Mutating a nanobody against a pyridoxamine 5'-phosphate oxidase family protein

The target is a pyridoxamine 5'-phosphate oxidase family protein from Microbacteriaceae: MNDQTPVSMLGEDACWERLSRVSIGRLAMSVGGRPDIFPISYVVDGLTIIIRTNPGDKLVELTINDQVALEIDHYDDAEAWSVVVKGTAAQLQRGVDIELAERLALTTLIPISTEVFVRITPEQVYGRTFDLTAERPEPV

The starting nanobody, numbered sequentially along its chain, is: EVQLVESGGGLVQPGRSLTLSCAASGFSLRYRHLGWYRQAPGKQRELVAAIYNTITDYADSVKGRFTISRDNAKNSIYLQMNSLRPEDTALYYCAAGRSYSDFDYWGQGTQVTVSS

Predicted structure:
């Protein structure tokens, strides 16, 4: 018996709508083939992602391997969805970019001090959604 | 096909007003940074006004006189230019970008000339 729920692919605008609605995701990175994943706060800047991190090992790892993935998801009684952004990470260094990141960060983050901003420039964005209100087949 | 098309330019006397419009086709302006730039003869293109969500930014030379706005339903942005001065004479471009410093779609421009 097939008990799959209806699944739809999210279009680009729908992915960015969900990315804009959420402020915490999971960042995946890798150095030397060894994966790492951790929760991270982010904010959307246009069609890019800005994250905050402290100077330290994670920032050094991003300079060694800038290939990252950011994942967000949601689950409630009516729906489940996920969005994945794959792209490259680079530290913001221009003053105007940092100033904009600080203005955006005021909406979603704890007070900023001594942190640096990293921009993820997407190369792929894709998402899926499931309608959990659809009637499920009964078990045999 | 992706396009940004400006309109509303023209010749005006100092102290008068103009409204520039820019319509996008082939892509959505939602979620993008939007801006108006201008280029006077012999000068580099400069930012006049930018908007992203509720965040606006203006060149010092136009603060208090120019207002940028957007209408997502019409996929358009606008520049209201009040109290125009001869130094506002330029070719005005609308632009849309992935981020504040990365404007990748540009219109062909509309000429604004302010003279007596």
């Amino acid at each position: 018996m097939n008990d799959q729920t209806p699944v739809s692919m999210l279009g680009e605008d729908a992915c960015w709508e969900r990315l804009s609605r959420v402020s915490i995701g999971r960042l995946a990175m890798s150095v030397g083939g060894r994966p790492d994943i951790f929760p991270i706060s982010y904010v959307v800047d246009g069609l890019t992602i800005i994250i905050r991190t402290n100077p330290g090992d994670k920032l050094v790892e991003l300079t060694i391997n800038d290939q990252v993935a950011l994942e967000i998801d949601h689950y409630d009684d009516a729906e489940a969805w996920s969005v994945v952004v794959k792209g490259t990470a680079a530290q913001l260094q221009r003053g105007v970019d940092i100033e904009l990141a600080e203005r955006l960060a005021l909406t979603t983050l704890i007070p900023i001090s001594t942190e640096v901003f990293v921009r993820i420039t997407p190369e792929q964005v894709y998402g899926r959604t499931f309608d959990l209100t659809a009637e499920r087949p009964e078990p045999v | 096909e992706v396009q940004l098309v400006e309109s509303g330019g023209g010749l005006v006397q100092p102290g008068r007003s103009l409204t520039l419009s820019c319509a996008a086709s082939g892509f959505s302006l939602r979620y993008r940074h939007l801006g108006w730039y201008r280029q006077a003869p012999g000068k580099q293109r400069e930012l006049v006004a930018a908007i992203y969500n509720t965040i606006t930014d203006y060149a010092d030379s136009v603060k208090g006189r120019f207002t940028i706005s957007r209408d997502n339903a019409k996929n358009s942005i606008y520049l209201q230019m009040n109290s125009l001065r001869p130094e506002d004479t330029a070719l005005y471009y609308c632009a849309a970008g992935r981020s504040y410093s990365d404007f990748d779609y540009w219109g062909q421009g509309t000429q604004v000339t302010v003279s007596s």

All structures and binding outcomes here come from computation, and none has been measured.

What happens when the binder's serine 28 goes to lysine and histidine 33 to tyrosine, both in CDR1? The mutant is predicted to bind far worse, so the starting design remains the current lead. Ser28 only grazed target Asp13, while His33 hydrogen-bonded to target Asp45. The larger tyrosine may spoil that bond, but the mutant cannot be placed reliably enough to tell.

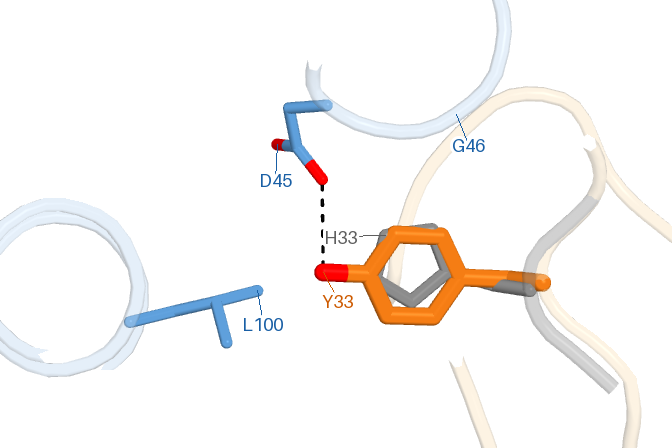
Histidine 33 to tyrosine, with the old side chain gray, the new one orange, and target Asp45, Gly46 and Leu100 blue. Here and below, any dashes link polar atoms that lie close in one sampled model; the text follows the consensus of the predictions, so the two can differ.

How does the binder fare with tyrosine 31 to phenylalanine in CDR1 and threonine 54 to aspartate in CDR2? The pair is predicted to strengthen binding, and both mutations enter the current lead. Either ring at 31 rests against target Asp13, Trp16 and Glu17, so the hydroxyl seems dispensable. Position 54 makes no lasting contact before or after, leaving the gain unexplained.

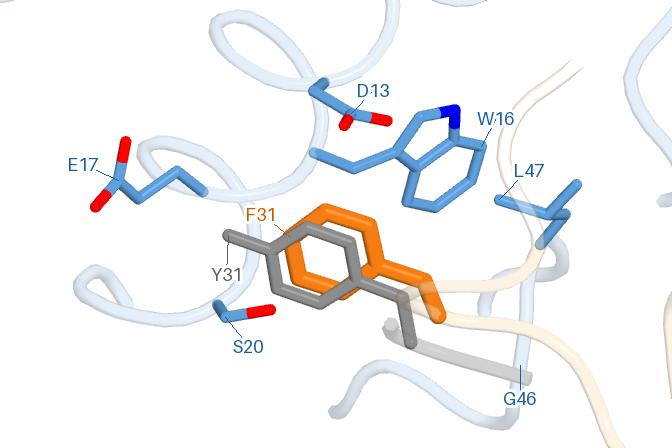
Tyrosine 31 to phenylalanine, with target Asp13, Trp16 and Glu17.

What about tyrosine 52 to lysine in CDR2 with arginine 98 to tryptophan in CDR3? This mutant is predicted to bind far worse, and its placement is uncertain. Tyr52 lay against target Asp45 and Gly46, hydrogen-bonding to the latter's backbone, while Arg98 bonded to the backbones of target Leu47 and Pro122. Either mutation could disturb these geometrically demanding bonds.

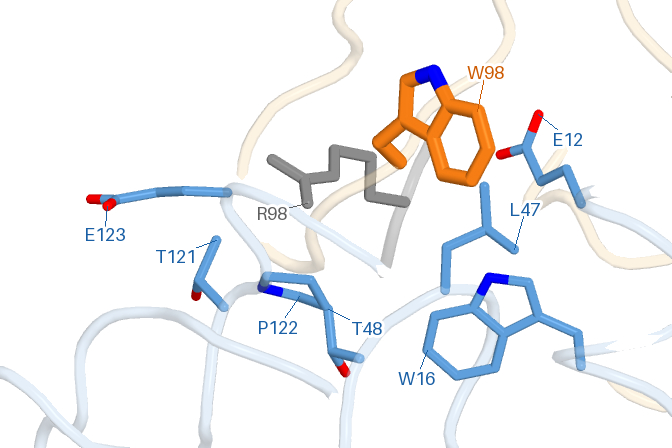
Arginine 98 to tryptophan, laid onto the earlier design's pose, with target Leu47, Thr48 and Pro122.

What follows from phenylalanine 31 to tyrosine with serine 99 to glycine in CDR3? Binding is predicted to weaken sharply, and no dependable pose emerges. Ser99 only brushed target Asp45, Thr48 and Arg119. Since the starting design accommodated Tyr31, a loop loosened by glycine is a plausible cause, though that mutation is not tested alone.

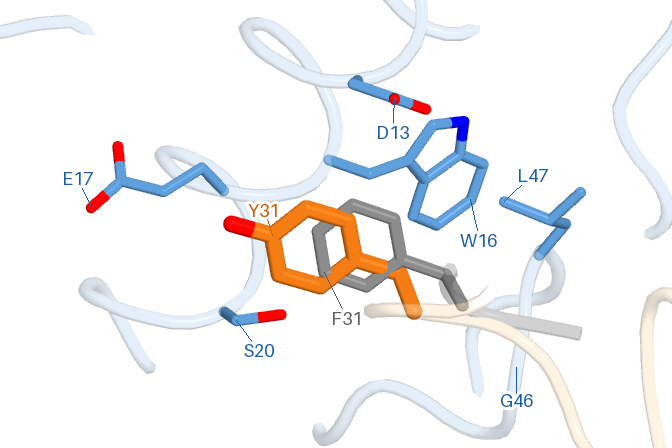
Phenylalanine 31 to tyrosine, with target Asp13, Trp16 and Glu17.

Does serine 28 to threonine change anything? Predicted binding stays about the same, and the current lead keeps serine. Its hydrogen bond from Ser28 to target Asp13 gives way to packing by Thr28, while binder Arg30 settles against target Glu17. These changes may offset each other.

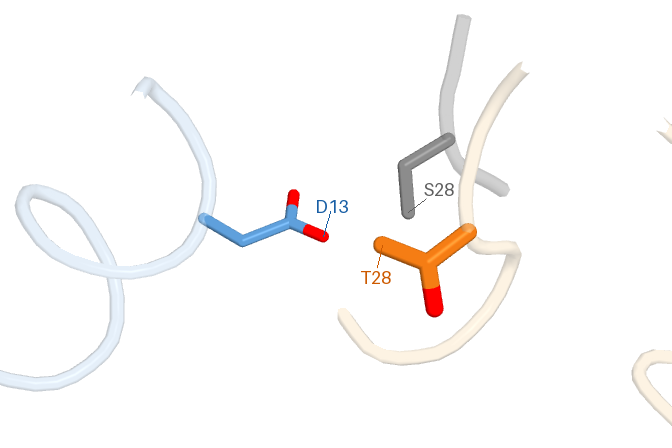
Serine 28 to threonine, with target Asp13.

How do phenylalanine 31 to tryptophan and serine 99 to histidine compare with the current lead? They are predicted to weaken binding. Trp31 hydrogen-bonds to target Asp13 and meets Trp16, Glu17 and Leu47, while His99 leans on target Thr48 and Arg119. Binder Ser28, however, loses its bond to Asp13. The added bulk evidently brings contacts without a better overall fit.

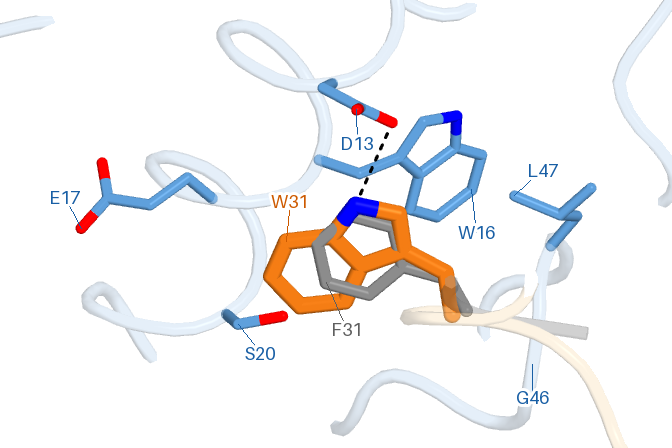
Phenylalanine 31 to tryptophan, with target Asp13, Trp16, Glu17 and Leu47.

What does arginine 30 to glutamine do in CDR1? It leaves predicted binding essentially unchanged and is not kept. Arg30 only skims target Asp13 and Glu17 in the current lead, and Gln30 has no persistent contact, so there is probably little to lose in this pose.

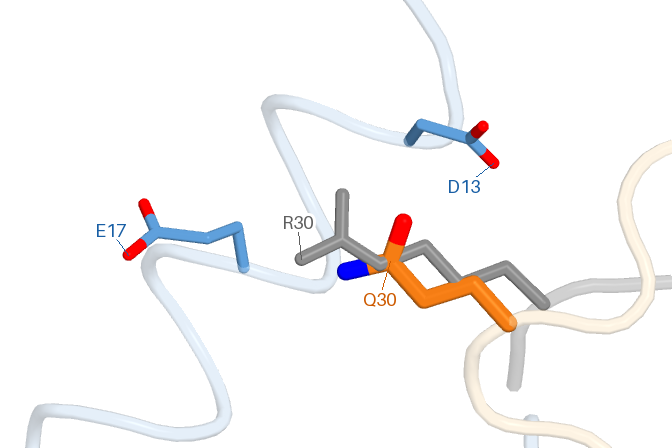
Arginine 30 to glutamine, with target Asp13 and Glu17.

What if serine 28 goes to lysine and phenylalanine 31 to glutamine? The mutant is predicted to bind worse. Lys28 hardly reaches target Asp13, forfeiting the hydrogen bond, and Gln31 retains only target Trp16 among the ring's partners. Binder Ile55 gains contact with target Leu100, apparently too little to offset the thinner CDR1 interface.

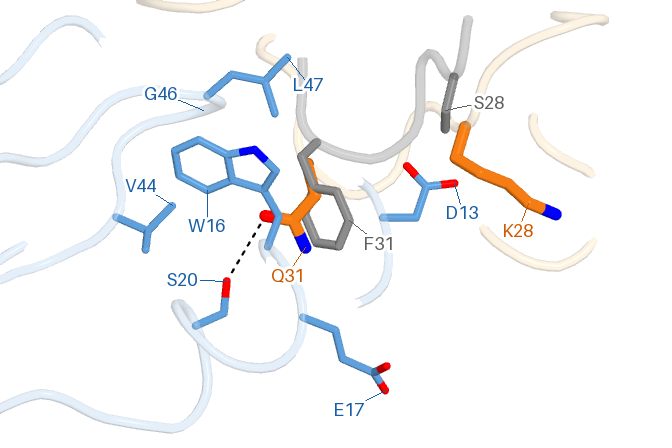
Phenylalanine 31 to glutamine and serine 28 to lysine, with target Asp13, Trp16 and Glu17.

What comes of phenylalanine 31 to tryptophan with tyrosine 52 to histidine? The pair is predicted to weaken binding greatly, leaving no trustworthy pose. Tryptophan may fit poorly beside target Trp16, and the shorter histidine may miss tyrosine's bond to target Gly46, but their effects cannot be separated.

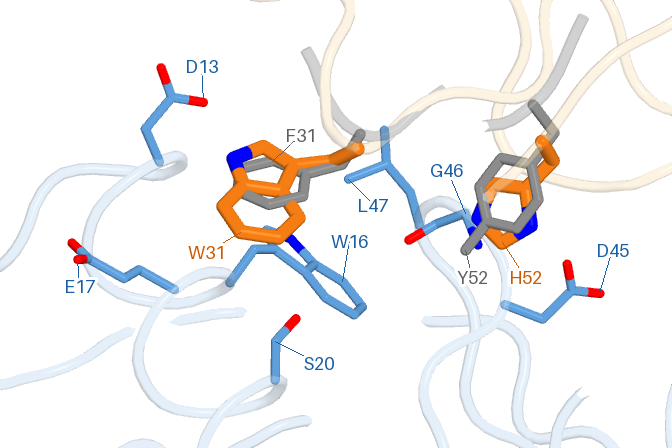
Phenylalanine 31 to tryptophan and tyrosine 52 to histidine, with target Trp16, Asp45 and Gly46.

How does tyrosine 52 to phenylalanine fare alone? It is predicted to weaken binding. Phe52 lies against target Val44, Asp45, Gly46 and Leu104, and binder His33 adds packing against Asp45, but the hydrogen bond to the Gly46 backbone disappears with the hydroxyl. That bond appears to be worth more than the wider packing.

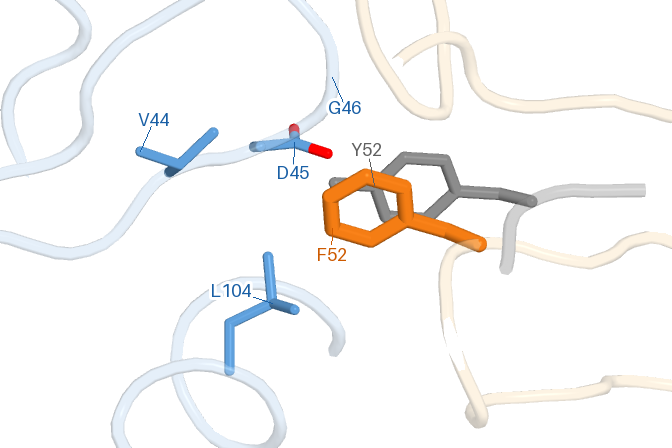
Tyrosine 52 to phenylalanine, with target Val44, Asp45, Gly46 and Leu104.

How does tyrosine 100 to phenylalanine fare in CDR3? The mutant is predicted to bind better and becomes the current lead. Tyr100 touched target Val96 and Leu100, whereas Phe100 nestles among target Asp45, Ile50, Asp97, Leu100 and Ala101, and its backbone hydrogen-bonds to Asp45. Burying a hydroxyl without a partner is costly, so removing it probably lets the ring settle between the target's strands and helix.

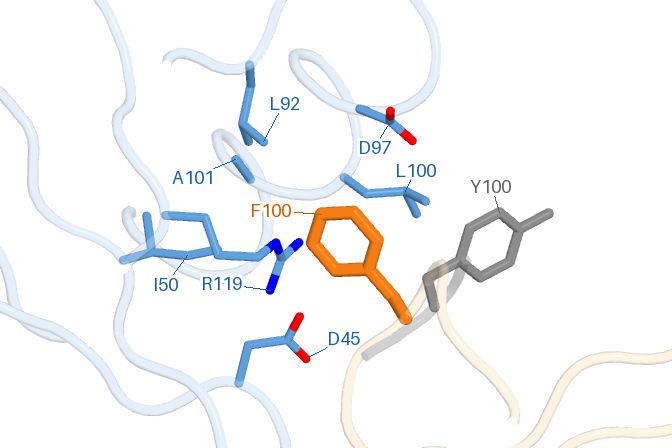
Tyrosine 100 to phenylalanine, with target Asp45, Ile50, Asp97, Leu100 and Ala101.

What is the effect of phenylalanine 31 to asparagine with arginine 98 to leucine? Predicted binding is far weaker, and the mutant has no reliable placement. Asparagine cannot match the ring's broad face against the target helix around Trp16. Leucine could in principle keep Arg98's main-chain bond to target Leu47, but may pack differently there. Either could contribute.

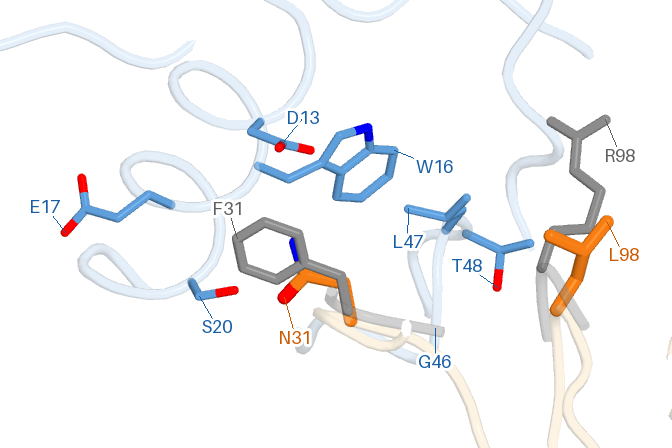
Arginine 98 to leucine and phenylalanine 31 to asparagine, with target Trp16, Glu17 and Leu47.

What does tyrosine 52 to phenylalanine do now that the binder carries Phe100? It is predicted to weaken binding severely. Again the ring spreads to target Val44 and Leu104, binder His33 packs against target Asp45, and the bond to target Gly46 is lost. Seeing this in both backgrounds supports a role for the hydroxyl.

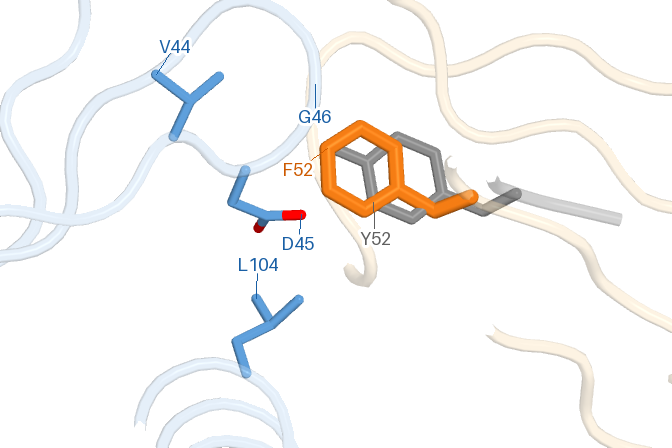
Tyrosine 52 to phenylalanine, with target Val44, Asp45, Gly46 and Leu104.

What about phenylalanine 100 to tyrosine with its neighbour serine 101 to arginine? The mutant is predicted to bind far worse. Tyr100 returns to target Val96 and Leu100, and Arg101 finds no steady partner where serine brushed target Asp97 and Arg119. Binder Arg32 also leaves target Leu47. New contacts from binder His33, Tyr52 and Ile55 apparently cannot compensate.

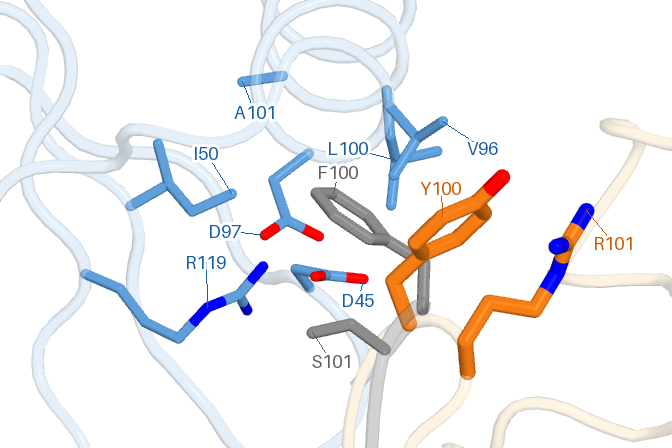
Phenylalanine 100 to tyrosine and serine 101 to arginine, with target Val96, Asp97, Leu100 and Arg119.

What happens with arginine 32 to histidine in CDR1 and serine 101 to glycine? Together they are predicted to weaken binding greatly. His32 preserves the packing against target Leu47, and Gly101 has no lasting contact. Although binder Tyr52 gains a bond to target Val44, the unmutated Phe100 loses its packing against target Asp45, Ile50 and Ala101. An adjacent glycine may unsettle that ring, though His32 could share the blame.

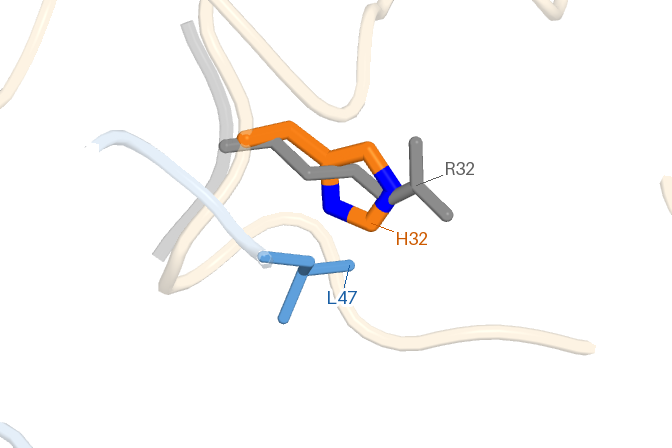
Arginine 32 to histidine, with target Leu47.

How does the binder respond to arginine 30 to threonine with tyrosine 52 to asparagine? It is predicted to bind far worse. Thr30 loses the salt bridge that Arg30 now makes with target Glu17. Asn52 hydrogen-bonds to the backbones of target Val44 and Gly46 but packs only against Asp45, and binder Phe100 loses target Ile50. Binder Asn53 and Asp57 gain polar links to target Ser20 and Arg103, respectively, which seemingly cannot replace what is lost.

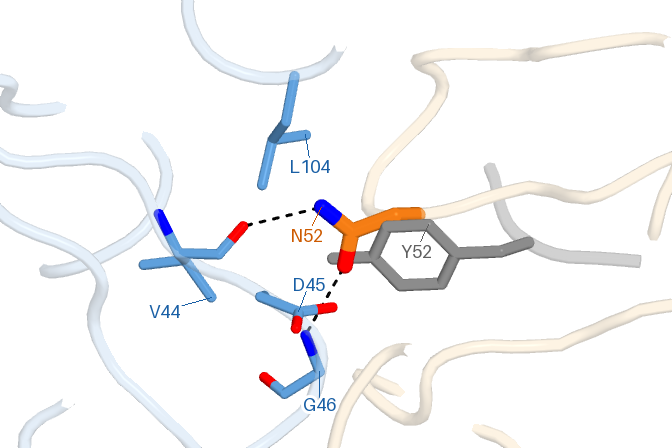
Tyrosine 52 to asparagine, with target Val44, Asp45 and Gly46.

What results from serine 99 to threonine with phenylalanine 100 to tyrosine? Binding is predicted to weaken. Thr99 rests on target Thr48 and Arg119, and binder Tyr52 and Asp57 gain polar contacts, but Tyr100 keeps only target Leu100. The earlier single mutation at 100 suggests that the restored hydroxyl is the main cost.

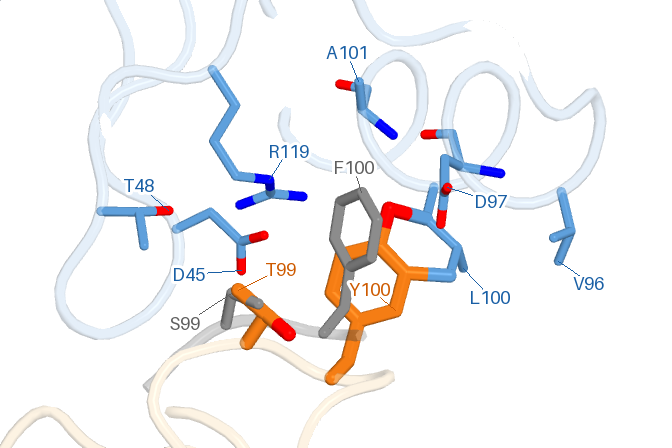
Phenylalanine 100 to tyrosine and serine 99 to threonine, with target Thr48, Leu100 and Arg119.

What does phenylalanine 31 to leucine do? This mutant is predicted to bind worse. Leu31 keeps target Trp16 and reaches Leu47, but gives up Asp13 and Glu17. Hydrophobicity alone seems insufficient, probably because a flat ring covers more of this helix than a branched side chain does.

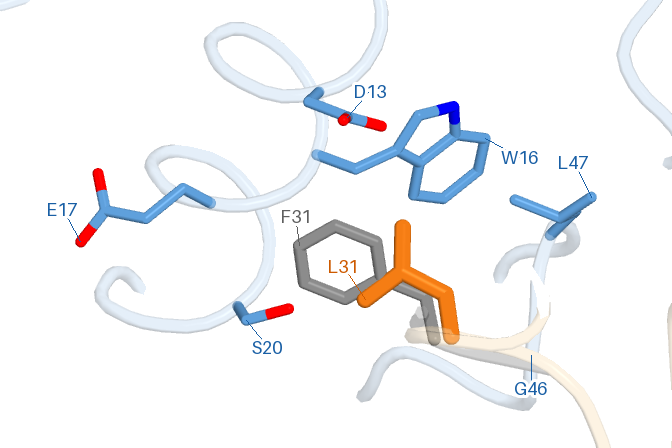
Phenylalanine 31 to leucine, with target Asp13, Trp16, Glu17 and Leu47.

The best design carries tyrosine 31 to phenylalanine, threonine 54 to aspartate and tyrosine 100 to phenylalanine. It is predicted to bind far better than the start, with moderate confidence in its modelled interface. Its sequence is: EVQLVESGGGLVQPGRSLTLSCAASGFSLRFRHLGWYRQAPGKQRELVAAIYNDITDYADSVKGRFTISRDNAKNSIYLQMNSLRPEDTALYYCAAGRSFSDFDYWGQGTQVTVSS

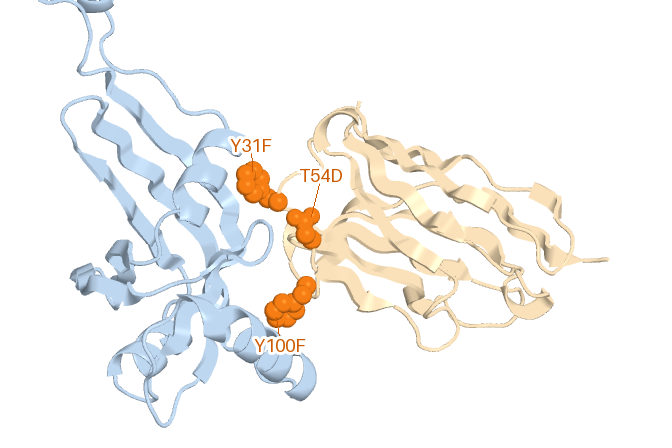
The final complex, with the target pale blue, the binder pale orange and the side chains that differ from the start as orange spheres.

Against this target, the predictions favor aromatic side chains matched to their surroundings. Binder Phe31 covers the helix at target Asp13, Trp16 and Glu17. Binder Tyr52 supplies both a ring and a hydroxyl for the backbone at target Gly46, whereas binder Phe100 fits best without a hydroxyl beside target Ile50, Leu100 and Ala101. Around them, binder Arg30 pairs with target Glu17, His33 bonds to target Asp45, and Arg32 and Arg98 hold target Leu47, although the individual value of these contacts, like that of binder Asp54, is not established.

The predictions disfavor leucine at binder position 31, phenylalanine at 52 and tyrosine at 100. On the less certain evidence of paired mutations, they also disfavor tryptophan or amides at 31, other replacements at 52, changes at 32, 33 or 98, and glycine or larger side chains in place of the serines flanking Phe100.